Client: The target is immunity protein 22 of a polymorphic toxin system, from the Chryseobacterium group.

Target sequence: MKIDISYIGKITIKSLRDYILDNELEDEKVIILNKYNFDDIILEHLSTYKESAKFPYYIIGTLIEEDPFSRISLNRIGVINDYDYDFDYNNEDSDLNFY

Starting minibinder: SRPLAERVLAILQELLRMLQAGVNPFVVFAMLEAAFADKALFDVLVDIVKNGTDALSREIKQTYFDVIRLIRESPEYQEQARRERGGPPNQ

A model of the two together, with the target as the first chain:
Amino acid sequence: MKIDISYIGKITIKSLRDYILDNELEDEKVIILNKYNFDDIILEHLSTYKESAKFPYYIIGTLIEEDPFSRISLNRIGVINDYDYDFDYNNEDSDLNFY
Amino acid sequence: SRPLAERVLAILQELLRMLQAGVNPFVVFAMLEAAFADKALFDVLVDIVKNGTDALSREIKQTYFDVIRLIRESPEYQEQARRERGGPPNQ
Repeated sequence: MKIDISYIGKITIKSLRDYILDNELEDEKVIILNKYNFDDIILEHLSTYKESAKFPYYIIGTLIEEDPFSRISLNRIGVINDYDYDFDYNNEDSDLNFY
Repeated sequence: SRPLAERVLAILQELLRMLQAGVNPFVVFAMLEAAFADKALFDVLVDIVKNGTDALSREIKQTYFDVIRLIRESPEYQEQARRERGGPPNQ
């Protein structure tokens, strides 16, 4: 499995949106965040939109997920193919697989 | 204020206990939204999110995250996620 690691500066809803648009990410990509950066996005959603975030969480059609394996460093983002995400991170959940 | 912050925490802890007891996560999410339709409680939650640095604020943030995480990881929400990924992008 290959995860493309990137530095986009401060991780915010805006900077994630800008990254998605600038890099023309397809619906078949997933952005993986360190736990703390993911939590910050959830809090930003609450304070900005005056509602709790709903799940699955999308920005411009791109799925945003927490890294369950703590492999993405703080203040970095991982980008993987949705198929690789489902295969490697959710092997036990066959309904999310796009084999 | 501290009394409102303690009420915020108590509400979140009750929701967390309900999730841990197996209450339907869509019901718990609706209760979360209903509880924070109270403007005074909601304004305190938002202030804690933006500005809180003390132990109570950190506990409130962590409890909120735990509630959100249990909802997100629930079978019911996972099933919804599968249906959504098979259809059009996020509305």

Consultant: Every structure and outcome here is a computational prediction, with no measurement behind it.

Client: Binder Lys61 has no steady contact with the target. Is binding enhanced by Lys61→Phe?

Consultant: No, predicted binding is diminished, and the mutant cannot be placed reliably on the target. No lost lysine contact explains this. The starting design remains the baseline.

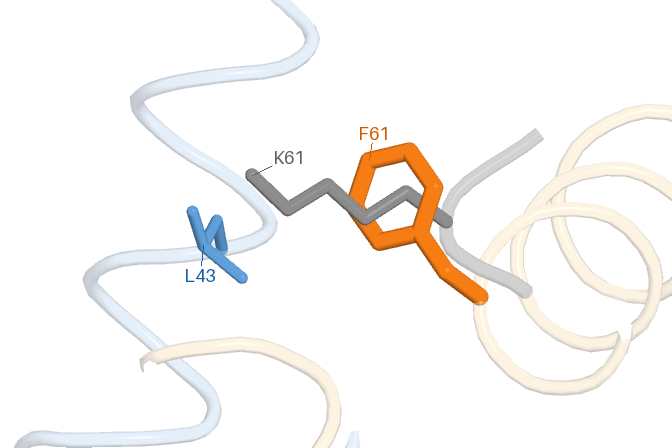
Lys61→Phe beside target Leu43, with the old side chain gray, the new one orange and the target's residues blue. Dashes in these pictures mark polar contacts in a single prediction; the text counts only contacts that most of the models share.

Client: Binder Glu33 forms a salt bridge with target Lys54, while binder Tyr64 rests on target Leu43 and Leu46 and hydrogen-bonds to Ser52. Does binding rise after Glu33→Ile + Tyr64→Leu?

Consultant: No, it is predicted to fall sharply, with no dependable binding geometry. Neither replacement can make the old polar bond, but the loss cannot be assigned to either edit alone.

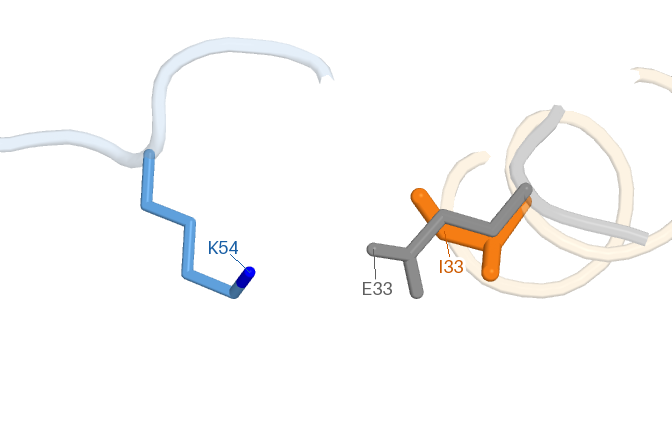
Glu33→Ile, overlaid on the baseline pose, with target Lys54.

Client: Binder Arg82 has no lasting partner on the target. What does Arg82→His do to affinity?

Consultant: It leaves predicted affinity about the same. The histidine only grazes target Asp86, probably too lightly to matter, and the edit is not kept.

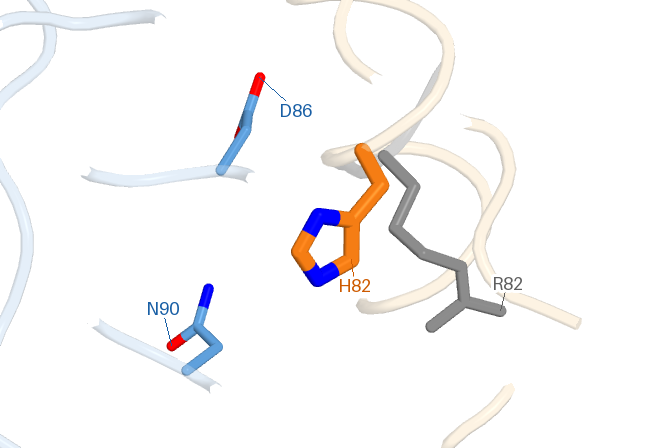
Arg82→His with target Asp86 and Asn90.

Client: The binder's Asn90, in a loop, also lacks a steady contact. Is binding enhanced by Asn90→Arg?

Consultant: No, modelled binding is essentially unaltered. The arginine finds no partner either, and binder Glu84 loses touch with target Pro56 at little apparent cost. The baseline stays.

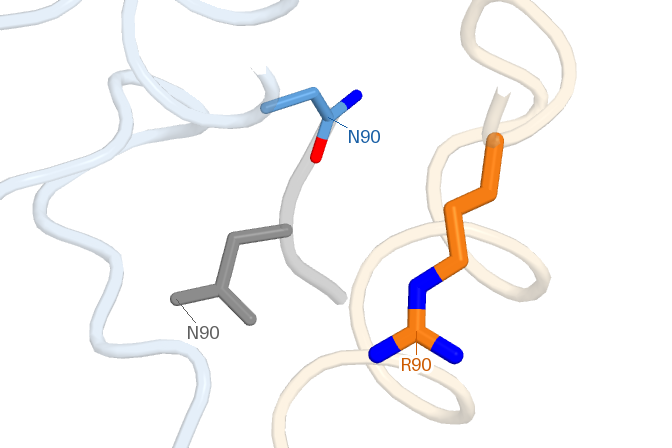
Binder Asn90→Arg with the target's own Asn90.

Client: In helix 5, binder Arg85 lies against target Leu63 and forms salt bridges with Asp82 and Asp86. Does binding rise after Arg85→Phe?

Consultant: No, computed binding falls, and the mutant's placement is uncertain. Phenylalanine offers a nonpolar surface, but this acidic patch probably needs the positive charge.

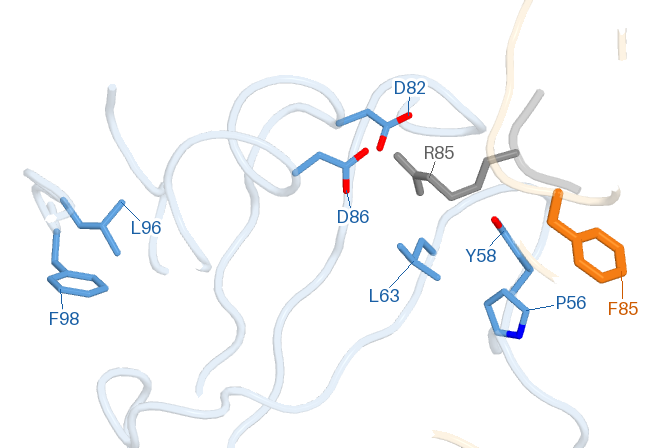
Arg85→Phe among target residues including Leu63, Asp82 and Asp86.

Client: In helix 4, binder Arg72 presses on target Phe38 and Phe55 and pairs with Glu66. What does Arg72→Leu do to affinity?

Consultant: It greatly reduces predicted affinity, leaving no convincing complex. Arginine can lie along aromatic rings while its charged tip reaches a carboxylate. Leucine presumably lacks both the reach and the charge for this site.

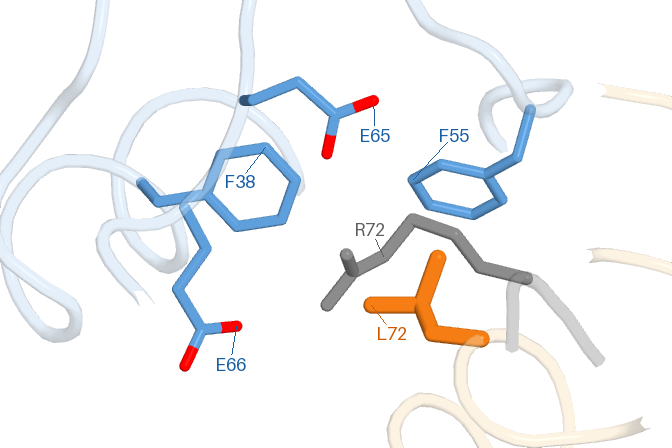
Arg72→Leu with target Phe38, Phe55, Glu65 and Glu66.

Client: Take that same Arg72 together with the unengaged binder Arg82. Is binding enhanced by Arg72→Val + Arg82→His?

Consultant: No, it is predicted to be greatly diminished, again without a reliable pose. Arg82→His alone changes little, so the likely cause is valine, which is uncharged and even shorter than leucine.

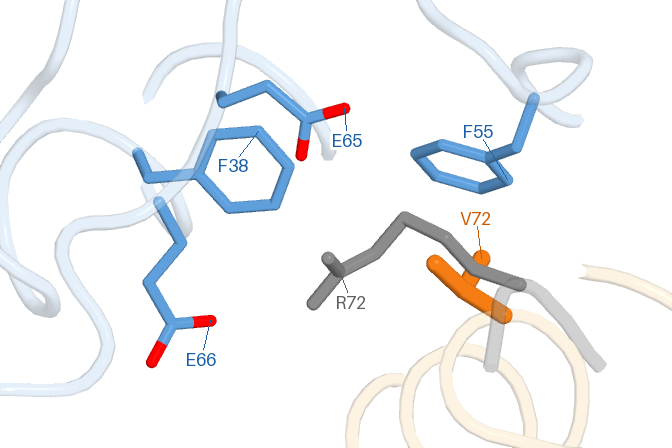
Arg72→Val with target Phe38, Phe55, Glu65 and Glu66.

Client: Binder Tyr64 meets target Leu43, Leu46 and Ser52, and binder Glu84 touches target Pro56. Does binding rise after Tyr64→Ile + Glu84→Phe?

Consultant: No, modelled binding falls steeply, and no clear docking emerges. Losing tyrosine's ring and hydrogen bond is a plausible cause, though Glu84→Phe may contribute.

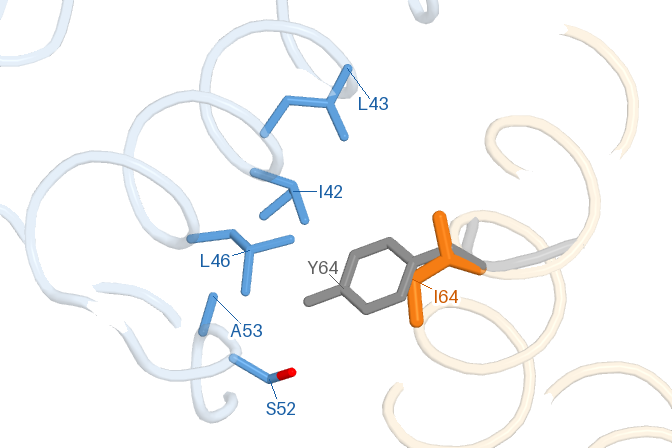
Tyr64→Ile, overlaid on the baseline pose, with target Leu43, Leu46 and Ser52.

Client: Binder Ile68, in helix 4, sits against target Phe55. What does Ile68→Met do to affinity?

Consultant: It raises predicted affinity, and this mutant becomes the baseline. Methionine keeps target Phe55 and also reaches Ile42, Ser52 and Ala53, while binder Arg72 gains a salt bridge to target Asp39. A longer, flexible, unbranched side chain seems to fill this largely nonpolar space better.

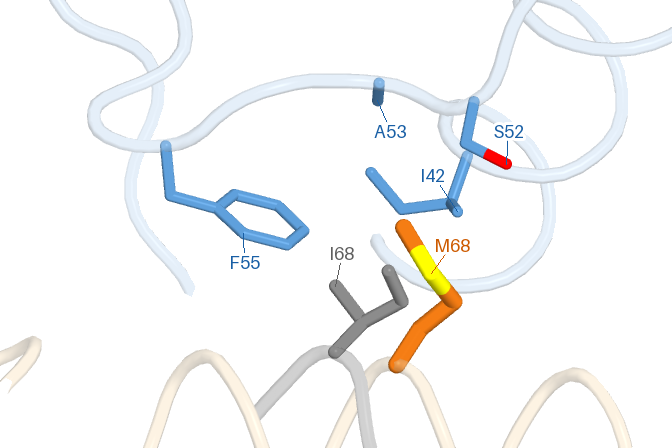
Ile68→Met with target Ile42, Ser52, Ala53 and Phe55.

Client: Binder Tyr64 still lies on target Leu43 and Leu46 and hydrogen-bonds to Ser52. Is binding enhanced by Tyr64→Phe?

Consultant: No, expected binding is greatly diminished, with no trustworthy placement. Only the hydroxyl is removed, which suggests that the ring is not enough without the bond to target Ser52.

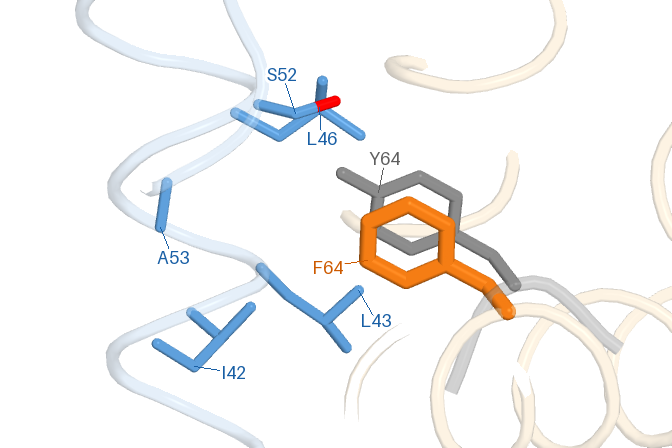
Tyr64→Phe with target Ile42, Leu43, Leu46, Ser52 and Ala53.

Client: In the binder's tail, Pro88 brushes target Asp86, and Pro89 rests on target Asp86 and Phe87. Does binding rise after Pro88→Arg + Pro89→Asn?

Consultant: No, it is predicted to fall. The arginine contacts target Asp27, hydrogen-bonds to its backbone and forms a salt bridge with target Asp82, while the asparagine holds nothing steadily. The new polar bonds may not repay the lost packing and stiffness of the prolines.

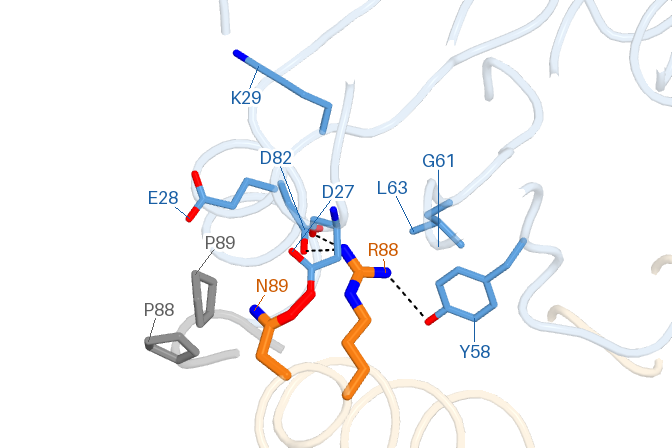
Pro88→Arg + Pro89→Asn with target residues including Asp27 and Asp82.

Client: Binder Phe65, in helix 4, touches target Asp39 and Leu43, and binder Ala81, in helix 5, touches target Pro56. What does Phe65→Tyr + Ala81→Ile do to affinity?

Consultant: It greatly reduces computed affinity. Yet both positions keep their partners, the tyrosine adds a hydrogen bond to target Asp40, and binder Val46 reaches target Lys50. The contacts do not explain the loss, though crowding by either larger side chain is possible.

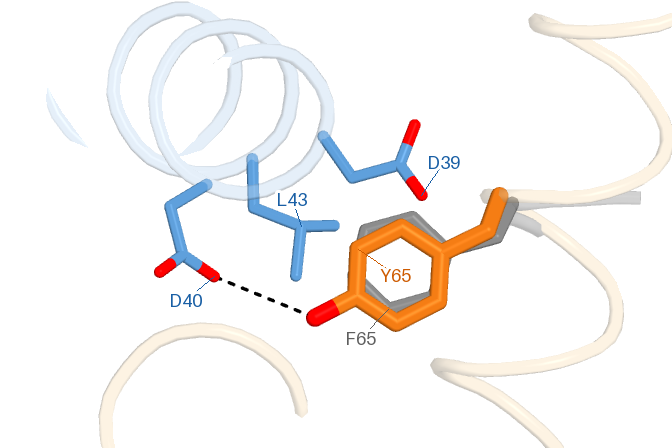
Phe65→Tyr with target Asp39, Asp40 and Leu43.

Client: Binder Tyr77, in helix 5, leans on target Phe55. Is binding enhanced by Tyr77→Thr?

Consultant: Yes, predicted binding is enhanced, and Thr77 joins Met68 in the baseline. The threonine touches target Phe55 and Pro56, binder Gln78 gains a hydrogen bond to target Glu65, and binder Arg72 settles against target Glu66. Binder Val46 shifts from target Ser47 to Leu46, while binder Leu45 and Tyr64 lose target Leu46 and Leu43, respectively. The smaller residue may let the helices seat differently.

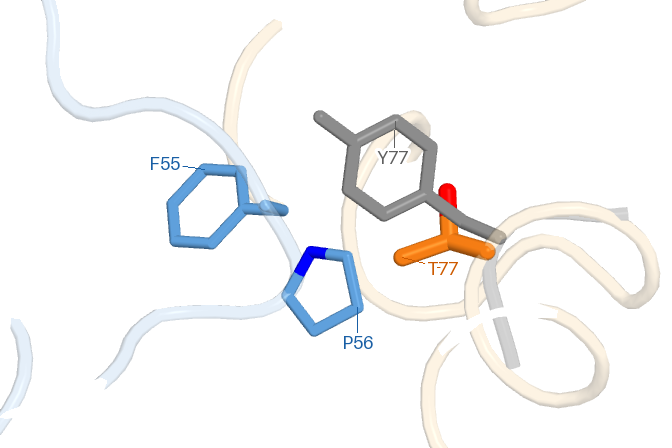
Tyr77→Thr with target Phe55 and Pro56.

Client: Binder Tyr64 now contacts target Leu46 and keeps its hydrogen bond to Ser52. Does binding rise after Tyr64→Asn?

Consultant: No, modelled binding falls a long way, and the complex is poorly defined. Asparagine can form hydrogen bonds, but it is probably too short to replace this one, and it has no ring to pack.

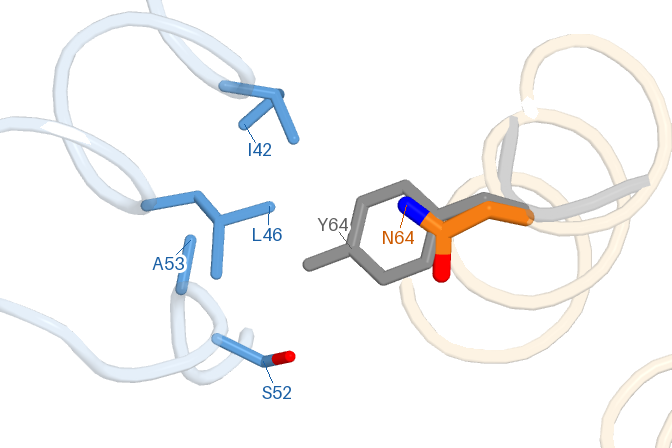
Tyr64→Asn, overlaid on the baseline pose, with target Ile42, Leu46, Ser52 and Ala53.

Client: In this baseline, binder Met68 rests on target Phe55. What does Met68→Val do to affinity?

Consultant: It sharply reduces predicted affinity. Valine still touches target Phe55, and binder Val46 regains target Ser47, but binder Gln78 loses its bond to target Glu65. Since isoleucine also trails methionine, the site appears to prefer reach over branching near the backbone.

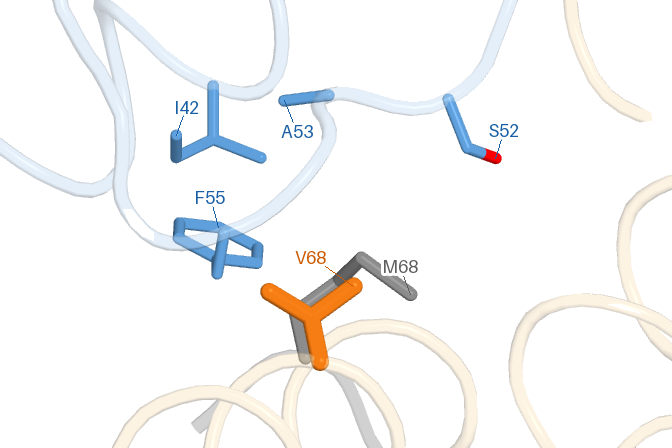
Met68→Val with target Ile42, Ser52, Ala53 and Phe55.

Client: Binder Phe42, in helix 3, lies on target Leu46 and Lys50, and binder Phe65 on target Asp39 and Leu43. Is binding enhanced by Phe42→Met + Phe65→Leu?

Consultant: Yes, computed binding is enhanced, and both edits enter the baseline. Each position keeps its partners, and the leucine adds target Ile42. Binder Leu45, Val46 and Tyr64 regain target Leu46, Ser47 and Leu43, respectively. Binder Val46 and Val49 leave target Leu46, and binder Arg72 stops pressing on target Glu66 but keeps the salt bridge. Slimmer side chains may fit this target helix better than rigid rings, though neither edit can be credited alone.

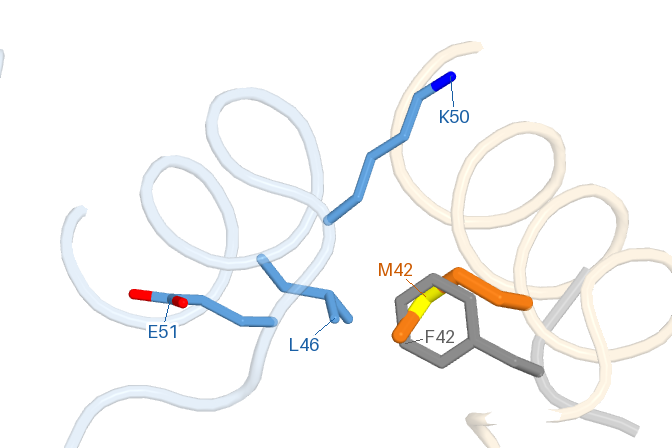
Phe42→Met with target Leu46, Lys50 and Glu51.

Client: Which design is best overall?

Consultant: The one carrying Phe42→Met + Phe65→Leu + Ile68→Met + Tyr77→Thr. It is predicted to bind far better than the start, with a confidently modelled interface.

Its sequence: SRPLAERVLAILQELLRMLQAGVNPFVVFAMLEAAFADKALMDVLVDIVKNGTDALSREIKQTYLDVMRLIRESPETQEQARRERGGPPNQ

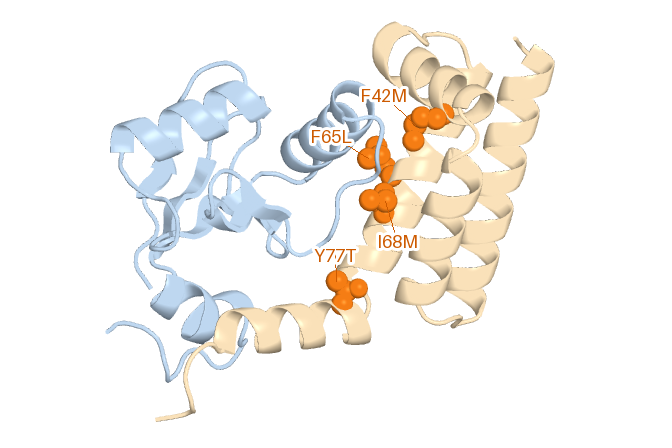
The whole final complex, with the target pale blue, the binder pale orange and the side chains that differ from the start as orange spheres.

Client: What does this target want from a binder?

Consultant: The predictions favor an interface built around binder helix 4. Position 64 suits tyrosine, with its ring on target Leu43 and Leu46 and its hydroxyl at Ser52. Position 68 suits a long, flexible methionine reaching target Ile42, Ala53 and Phe55. Position 72 suits arginine, spanning target Phe38, Phe55 and Glu66.

Around that core, they favor binder Arg85 facing target Asp82 and Asp86, a small threonine at 77 despite its lack of steady contact in the final complex, and binder Met42 and Leu65 as a pair.

They disfavor replacing binder Tyr64, putting nonpolar residues at 72 or 85, and branching near the backbone at 68. The same goes for phenylalanine at 61, enlarging 65 and 81 together, and trading both tail prolines for polar residues. An added hydrogen bond or salt bridge does not by itself promise better predicted binding.